Client: Which surface of the target does the binder cover?

Consultant: The target is the ATP synthase epsilon chain of Mycoplasmopsis agassizii, and the site is mostly strands and loops, with a little helix. All structures and binding effects here come from evaluating modelled interfaces, not from measurement.

Client: Here is the target: MARTTRLTITTPEGVFFDDQVDIVTIRTSLGDLGLLANMEETIADLVISELHINHINTPKHRSVAIDSGIVYVKKDQITIVTSAAEFSENINIERARLAQDQAQKALNDLRRQGTIDSEQEARLKRSINRLKIASNKH

And the starting binder, an 80-residue minibinder: MEDEKAAKRKEALRTFLRLFGKLASREEEGESGGNIVYISESSLRFAASGLLEWVKILEKSGDISEKEFEQMKELIKEFR

Here is the predicted structure of the unmutated complex.
């Protein structure tokens, strides 16, 4: 594969990733999308999911727990802006389980009070996503 | 060196706001259909909520002023 493209992933803490990649696989609200060099200009949403840097089952593959955000593709550049990102190997499973339990308990209590809290729903989705990613391989 | 980190965080936030504006306006315009993946209104609301949390983090850390914080909050509300 002679063609690579630049992937930049940015969070509120700064640049999470900035390098040349073969492909990026993301999940949008409409499903999974593979982003390559020489794509037409594209803008899409990101949902809380697993992002794949490069091809699965190759040495350059990296798995990222990605939060919701935005993807912009233009020329040979993929720009991703997200609320949080973490490499799969850096996920602390015990911390993710605690976050899941805390968010679930908070949502249960709010539901009994007739209150909806989208922040707690996002925290639950994030923790579930991280647990799933961490358990898939290791 | 701390000023450089704050400048990078502020630039990242500016980038996110610009892309979020493009996302919202492309959905309403519909002209770039061949160049755009479908974007649901619920995904825009989640992105706006995430962006708001981003702005709160930067204000709490002192990377943006209270005035900048209020201006950015108002911009985000326009896309909710």
């Amino acid at each position: 594969m002679a063609r690579t493209t630049r992937l930049t992933i940015t969070t509120p803490e700064g640049v999470f990733f900035d390098d040349q990649v073969d492909i990026v696989t993301i999940r949008t609200s409409l499903g999974d999308l593979g982003l390559l060099a020489n794509m037409e200009e594209t803008i899409a949403d990101l949902v809380i999911s697993e992002l794949h840097i490069n091809h699965i089952n190759t040495p350059k593959h990296r798995s990222v727990a990605i939060d919701s955000g935005i993807v912009y593709v233009k020329k040979d550049q993929i720009t991703i802006v997200t609320s949080a990102a973490e490499f799969s190997e850096n996920i602390n499973i015990e911390r993710a389980r605690l976050a899941q339990d805390q968010a679930q308990k908070a949502l249960n209590d709010l539901r009994r009070q007739g209150t909806i809290d989208s922040e707690q729903e996002a925290r639950l989705k994030r923790s579930i996503n991280r647990l799933k990613i961490a358990s898939n391989k290791h | 060196m701390e000023d450089e980190k704050a400048a990078k965080r502020k630039e990242a936030l500016r980038t996110f706001l610009r892309l979020f504006g493009k996302l919202a306006s492309r959905e309403e315009e519909g002209e770039s259909g061949g160049n755009i993946v479908y974007i649901s209104e619920s995904s825009l609301r989640f992105a706006a909520s995430g962006l708001l949390e981003w702005v709160k983090i930067l204000e709490k850390s002192g990377d943006i002023s209270e005035k900048e914080f209020e201006q950015m909050k108002e911009l985000i509300k326009e896309f909710r």

Every swap is in the binder and is made on the best design so far. The start has no reliable pose, so its residues have no assignable contacts. Do Arg26Lys in the first helix and Asn35Thr in the loop strengthen or weaken the complex?

Consultant: They are predicted to weaken it. Both are mild changes, and without a pose the cause is unclear.

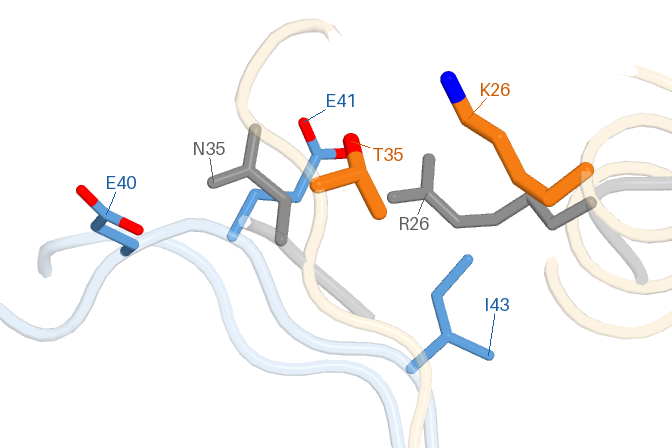
Arg26Lys and Asn35Thr by target Glu40, Glu41 and Ile43, with old side chains gray, new ones orange and target residues blue. Only one of the repeated predictions is pictured each time, with dashes for its possible hydrogen bonds; the description keeps to bonds found in a majority of the models.

Client: Do Phe16Ile and Phe20Tyr in the first helix, with Asn35His and second-helix Glu53Gln, disrupt association?

Consultant: Yes, modelled association suffers. The binder remains unplaced, and no one swap can be blamed.

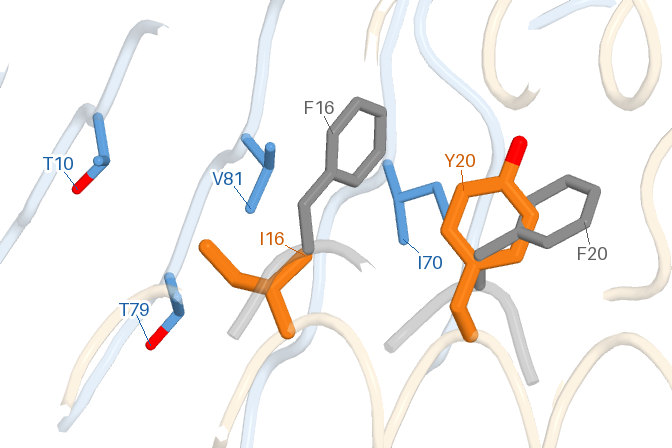
Phe16Ile and Phe20Tyr by target Thr10, Ile70, Thr79 and Val81.

Client: Can Ala12Ile, in the first helix, out-bind the start?

Consultant: No, it is expected to fall short. Extra hydrophobic bulk here brings no definite pose.

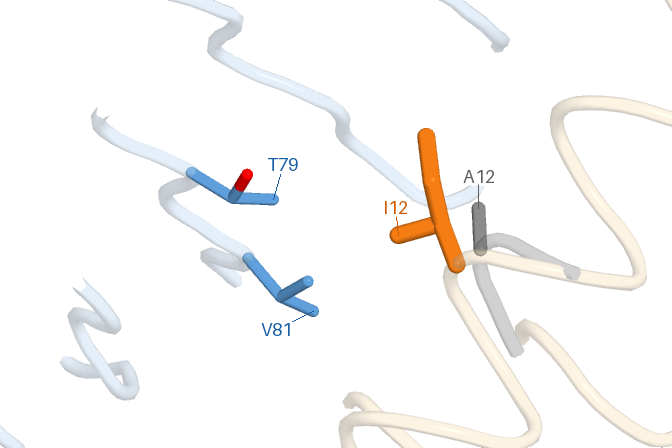
Ala12Ile by target Thr79 and Val81, with the old binder overlaid on the new pose.

Client: Say what Leu19Asp in the first helix and Tyr38Asn in the loop do to the interaction.

Consultant: They loosen it in the prediction. Both give up nonpolar surface, though no contacts are available to test that explanation.

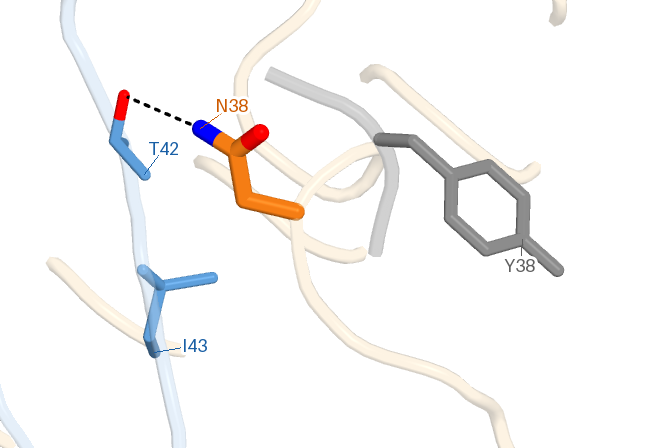
Tyr38Asn by target Thr42 and Ile43, with the old binder overlaid on the new pose.

Client: With Leu19Glu, Phe20Leu, Arg26Met and the loop's Ser40Ala, does the binder become less sticky?

Consultant: Yes, it is computed to be less sticky, and still has no settled position.

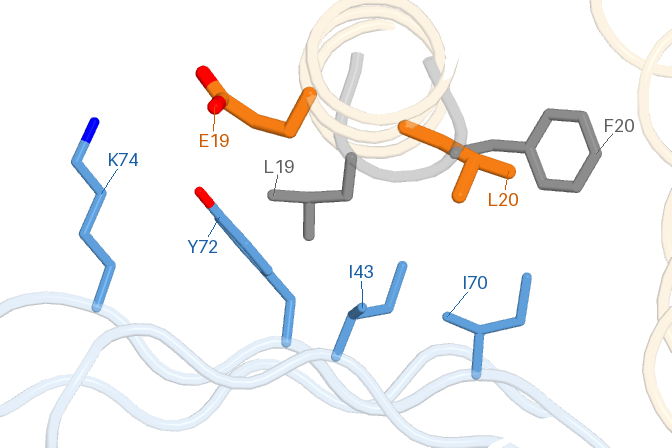
Leu19Glu and Phe20Leu by target Ile43, Ile70, Tyr72 and Lys74, with the old binder overlaid on the new pose.

Client: Does Ser43Ile, in the second helix, strengthen or weaken the complex?

Consultant: It weakens the modelled complex. Losing the hydroxyl or adding bulk might matter, but the pose is too uncertain to tell. The start stays best.

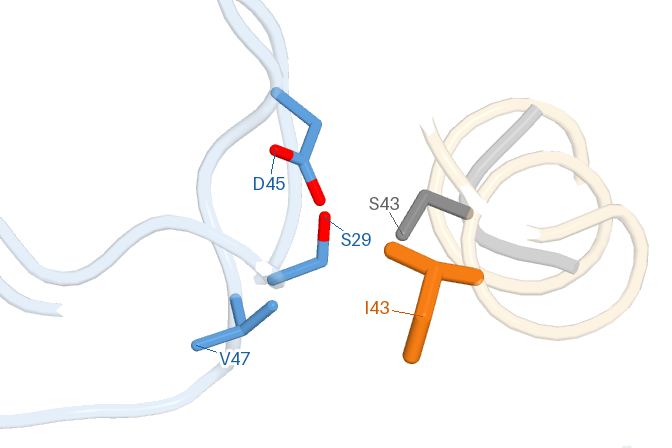
Ser43Ile by target Ser29, Asp45 and Val47.

Client: Do Leu23Met in the first helix and Ile36Thr in the loop disrupt association?

Consultant: No, predicted association is promoted, and a credible pose appears. Met23 rests against target Ile43, Ala44, Asp45 and Ile70, while Thr36 forms a backbone-to-backbone hydrogen bond with target Ile43. Methionine's flexible chain may suit that patch, though either swap could be responsible. Both are carried forward.

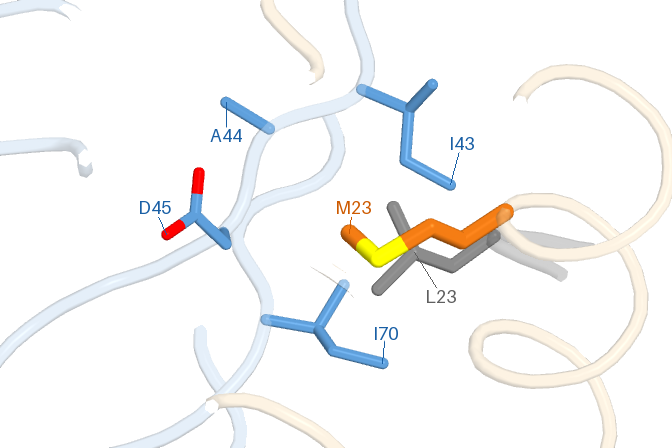
Leu23Met by target Ile43, Ala44, Asp45 and Ile70.

Client: The loop's Ser40 hydrogen-bonds to target Ser29 and lies against target Leu30. Can Ser40Thr out-bind the best design so far?

Consultant: No, the prediction is roughly a tie. Thr40 keeps the Leu30 contact but drops the bond, while binder Arg9 gains contact with target Glu13. The bond may be dispensable, or its loss offset. Ser40 stays.

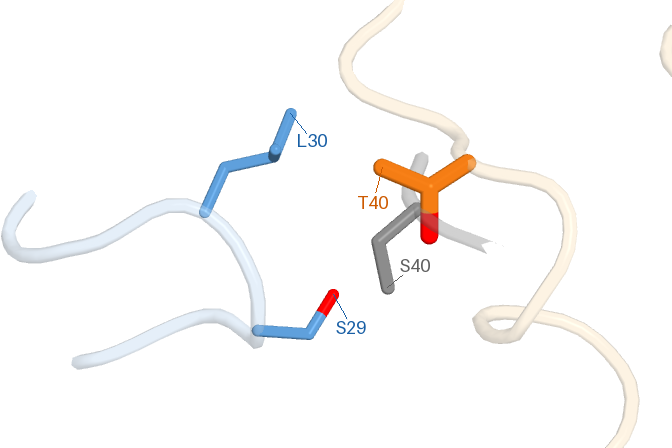
Ser40Thr by target Ser29 and Leu30.

Client: Phe16 sits on target Ile70 and Val81. In the second helix, Gly50 grazes target Ser68 and Ser83, Glu53 grazes Ser83, and Ile57 meets target Pro12. What do Phe16His, Gly50Asn, Glu53Asp and Ile57Val do to the interaction?

Consultant: They loosen it greatly in the model, and the pose dissolves. A polar histidine probably suits that greasy patch poorly, but the other swaps may contribute.

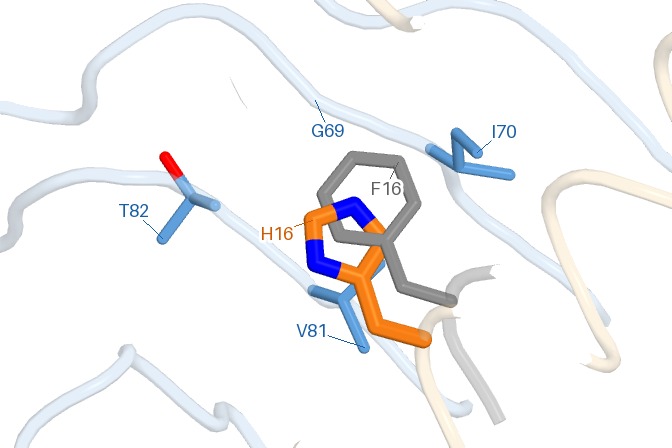
Phe16His by target Gly69, Ile70, Val81 and Thr82.

Client: Ser43 hydrogen-bonds to target Ser29 and Asp45, Ile39 skims target Leu30 and Ile43, and Glu31 and Leu44 have no lasting contact. With Glu31Pro, Ile39Val, Ser43Ile and Leu44Val, is the binder less sticky?

Consultant: Yes, far less by prediction, with no dependable pose. Isoleucine cannot make serine's side-chain hydrogen bonds, a plausible cause since Ser43Ile also fared worse alone.

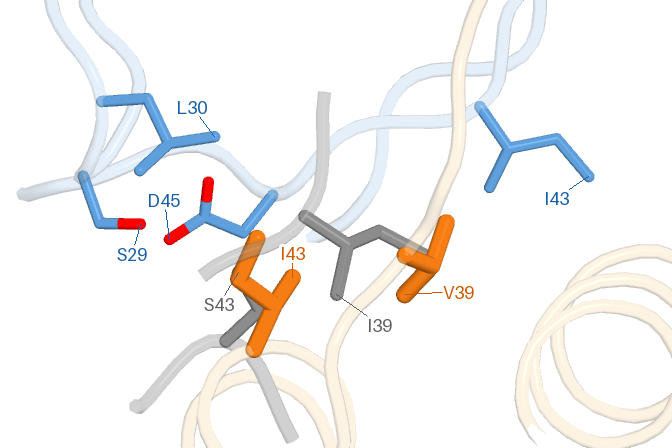
Ser43Ile and Ile39Val by target Ser29, Leu30, Ile43 and Asp45.

Client: Leu19 lies against target Ile70 and Tyr72, and Arg26 brushes target Ile43. Do Leu19Gln and Arg26Leu strengthen or weaken the complex?

Consultant: They are expected to weaken it sharply, and the placement is lost. Aspartate, glutamate and glutamine at 19 all appear in poorer designs, suggesting a need for nonpolar contact, though none is tested alone.

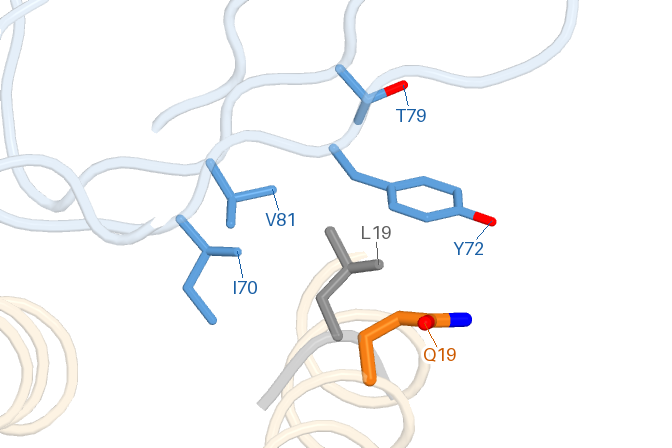
Leu19Gln by target Ile70, Tyr72, Thr79 and Val81, with the variant overlaid on the earlier pose.

Client: Tyr38 covers target Leu33, Thr42 and Ala44, and its backbone bonds to that of target Ile43. Phe16, Ser40 and Ile57 sit as before. Do Phe16Met, Tyr38Phe, Ser40Asp and Ile57Leu disrupt association?

Consultant: Yes, severely in the prediction, leaving no trustworthy pose. Position 16 may need a flat aromatic ring beyond mere greasiness, or the new charge at 40 may be unwelcome.

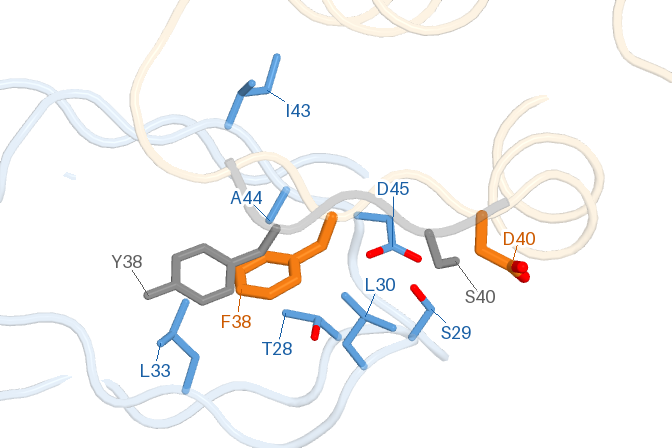
Tyr38Phe and Ser40Asp by target Ser29, Leu30, Leu33, Ile43, Ala44 and Asp45.

Client: Lys5, in the first helix, just reaches target Glu13, and Met23 spans target Ile43, Ala44, Asp45 and Ile70. Can Lys5Thr with Met23Leu out-bind the best design so far?

Consultant: No, it is predicted to fall short. Thr5 makes no consistent contact, and Leu23 retains only target Ile43. That supports the value of methionine's reach, although the lost lysine could also count.

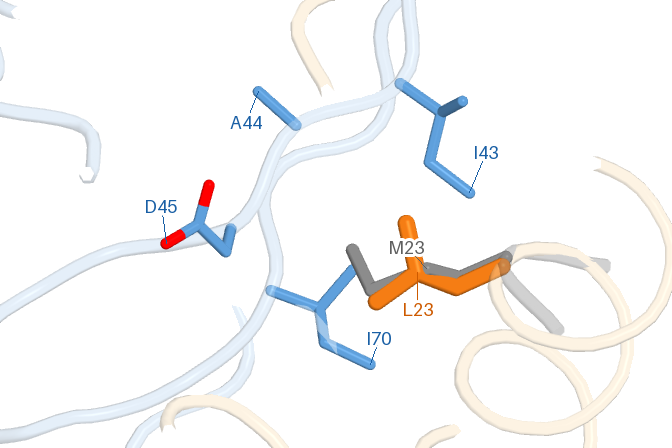
Met23Leu by target Ile43, Ala44, Asp45 and Ile70.

Client: Along the first helix, Arg9 touches target Pro12, Phe20 target Ile70, and Lys22 target Ile43 and Tyr72. Gly50 still grazes the target's serines. Say what Arg9Leu, Phe20Tyr, Lys22Glu and Gly50Ala do.

Consultant: The computed interaction loosens greatly and has no clear pose. Removing positive charges near a site with several acidic residues may hurt, as may a hydroxyl beside target Ile70.

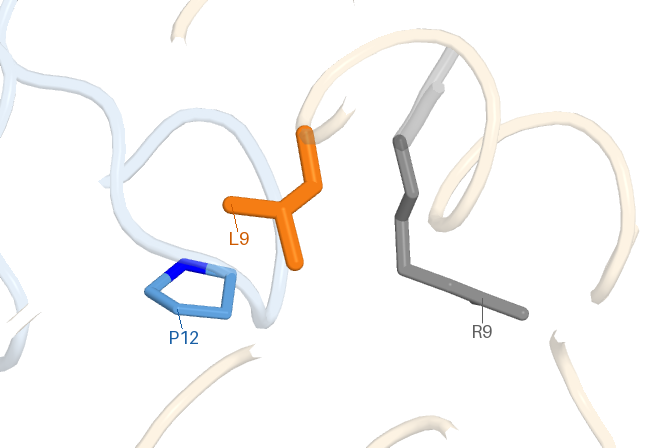
Arg9Leu by target Pro12, with the variant overlaid on the earlier pose.

Client: Phe46, in the second helix, leans on target Ser29 and Val47. With Phe46Ile, does the binder become less sticky?

Consultant: No, it is predicted to become much stickier. Ile46 nestles against target Asp45 and Val47, although Thr36 loses its backbone bond to target Ile43. The smaller, branched side chain probably lets the helix seat better. This swap stands alone, so it earns the credit, and it is kept.

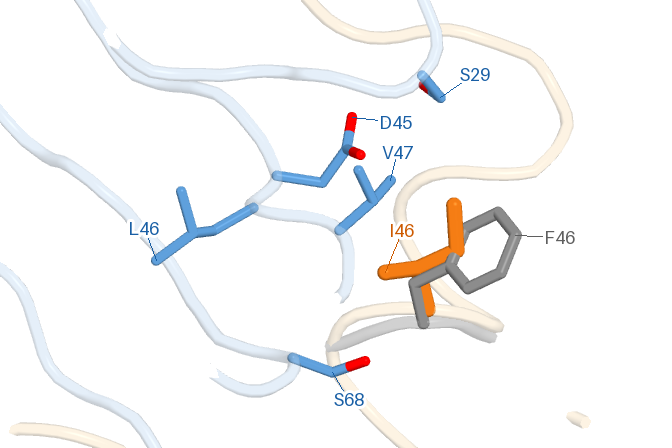
Phe46Ile by target Ser29, Asp45, Leu46, Val47 and Ser68.

Client: Ile57 rests on target Pro12, which Arg9 and Leu58 now only skim, and Ser42 brushes target Ser29. Do Arg9Leu, Ser42Gly, Ile57Glu and Leu58Met strengthen or weaken the complex?

Consultant: They weaken the modelled complex greatly, and its pose becomes uncertain. Glutamate may be a poor partner for proline's nonpolar ring, and glycine could destabilize the second helix.

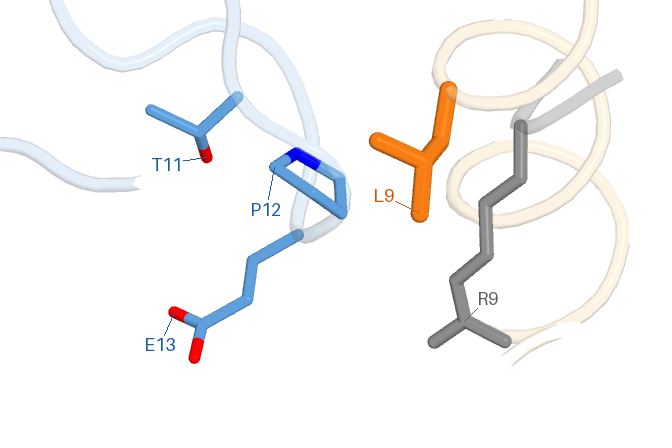
Arg9Leu by target Thr11, Pro12 and Glu13, with the variant overlaid on the earlier pose.

Client: Tyr38 now contacts target Leu30, Leu33 and Ala44, and the terminal Arg80 grazes target Ser118. Ala7 and Gly21, in the first helix, have no regular partner. Do Ala7Lys, Gly21Phe, Tyr38Lys and Arg80Leu disrupt association?

Consultant: No, association is expected to improve. Lys38 touches only target Leu30, and the other new residues make no stable contact. Elsewhere, Arg9 gains a hydrogen bond to target Pro12's backbone and a salt bridge with target Glu13, and Asn35 bonds to target Ile43's backbone. Ser40 lets go of target Ser29 and Leu30. The benefit may be indirect, through a shifted fit, and no single swap can claim it. All are carried forward.

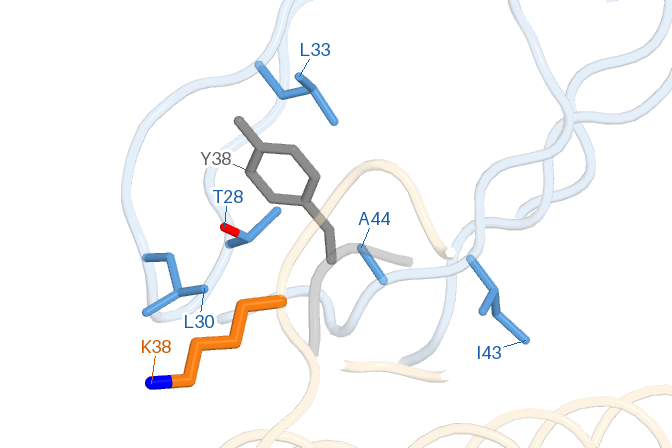
Tyr38Lys by target Thr28, Leu30, Leu33, Ile43 and Ala44.

Client: Glu53 now forms a salt bridge with target Arg126, and Lys38 meets target Leu30. Thr15, in the first helix, skims target Val81, and Leu58 target Pro12. Can Thr15Arg, Lys38Met, Glu53Asn and Leu58Arg out-bind the best design so far?

Consultant: No, they fall far short in the prediction, with no convincing pose. Neutral asparagine cannot keep the salt bridge, and arginines beside nonpolar residues may add to the cost.

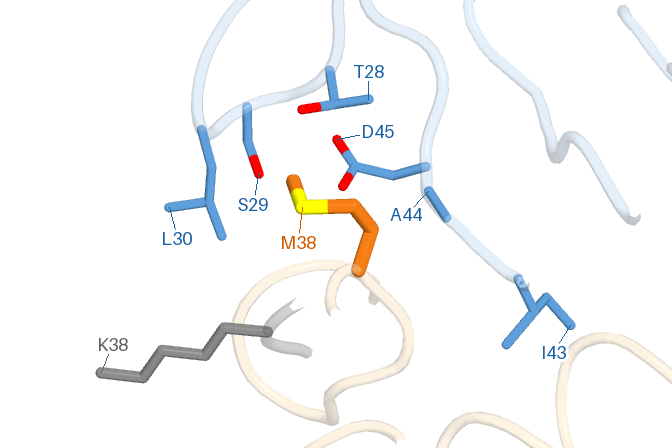
Lys38Met by target Ser29, Leu30, Ile43 and Ala44, with the variant overlaid on the earlier pose.

Client: Which design is best overall?

Consultant: The one carrying Ala7Lys, Gly21Phe, Leu23Met, Ile36Thr, Tyr38Lys, Phe46Ile and Arg80Leu. It has a confidently modelled interface and is predicted to bind far better than the start: MEDEKAKKRKEALRTFLRLFFKMASREEEGESGGNTVKISESSLRIAASGLLEWVKILEKSGDISEKEFEQMKELIKEFL

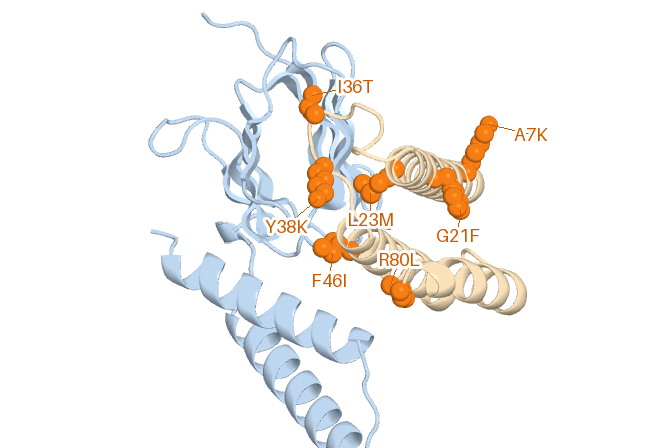
The whole final complex, with the target pale blue, the binder pale orange and side chains that differ from the start as orange spheres.

Client: What does this target want from a binder?

Consultant: The predictions favor a nonpolar first-helix face, with Phe16, Leu19, Phe20 and a long, flexible Met23 gathered around target Ile70. On the second helix, they favor isoleucine over phenylalanine at 46, and a small hydrogen-bonding Ser43 facing target Ser29 and Asp45. Trp54, never varied, covers target Thr10 through Pro12, Val81 and Thr82, while Ile57 also meets Pro12.

Complementary charges surround this core: binder Arg9, Arg26, Glu53 and Lys56 pair with target Glu13, Glu41, Arg126 and Glu119, respectively. In the loop, binder Asn35 and Thr36 hydrogen-bond to target Ile43 and Thr42, while position 38 need not be aromatic.

The predictions argue against isoleucine at 43 and, more tentatively because those swaps come in groups, against polar residues at 16 or 19, replacing Ile57, and removing the paired charges.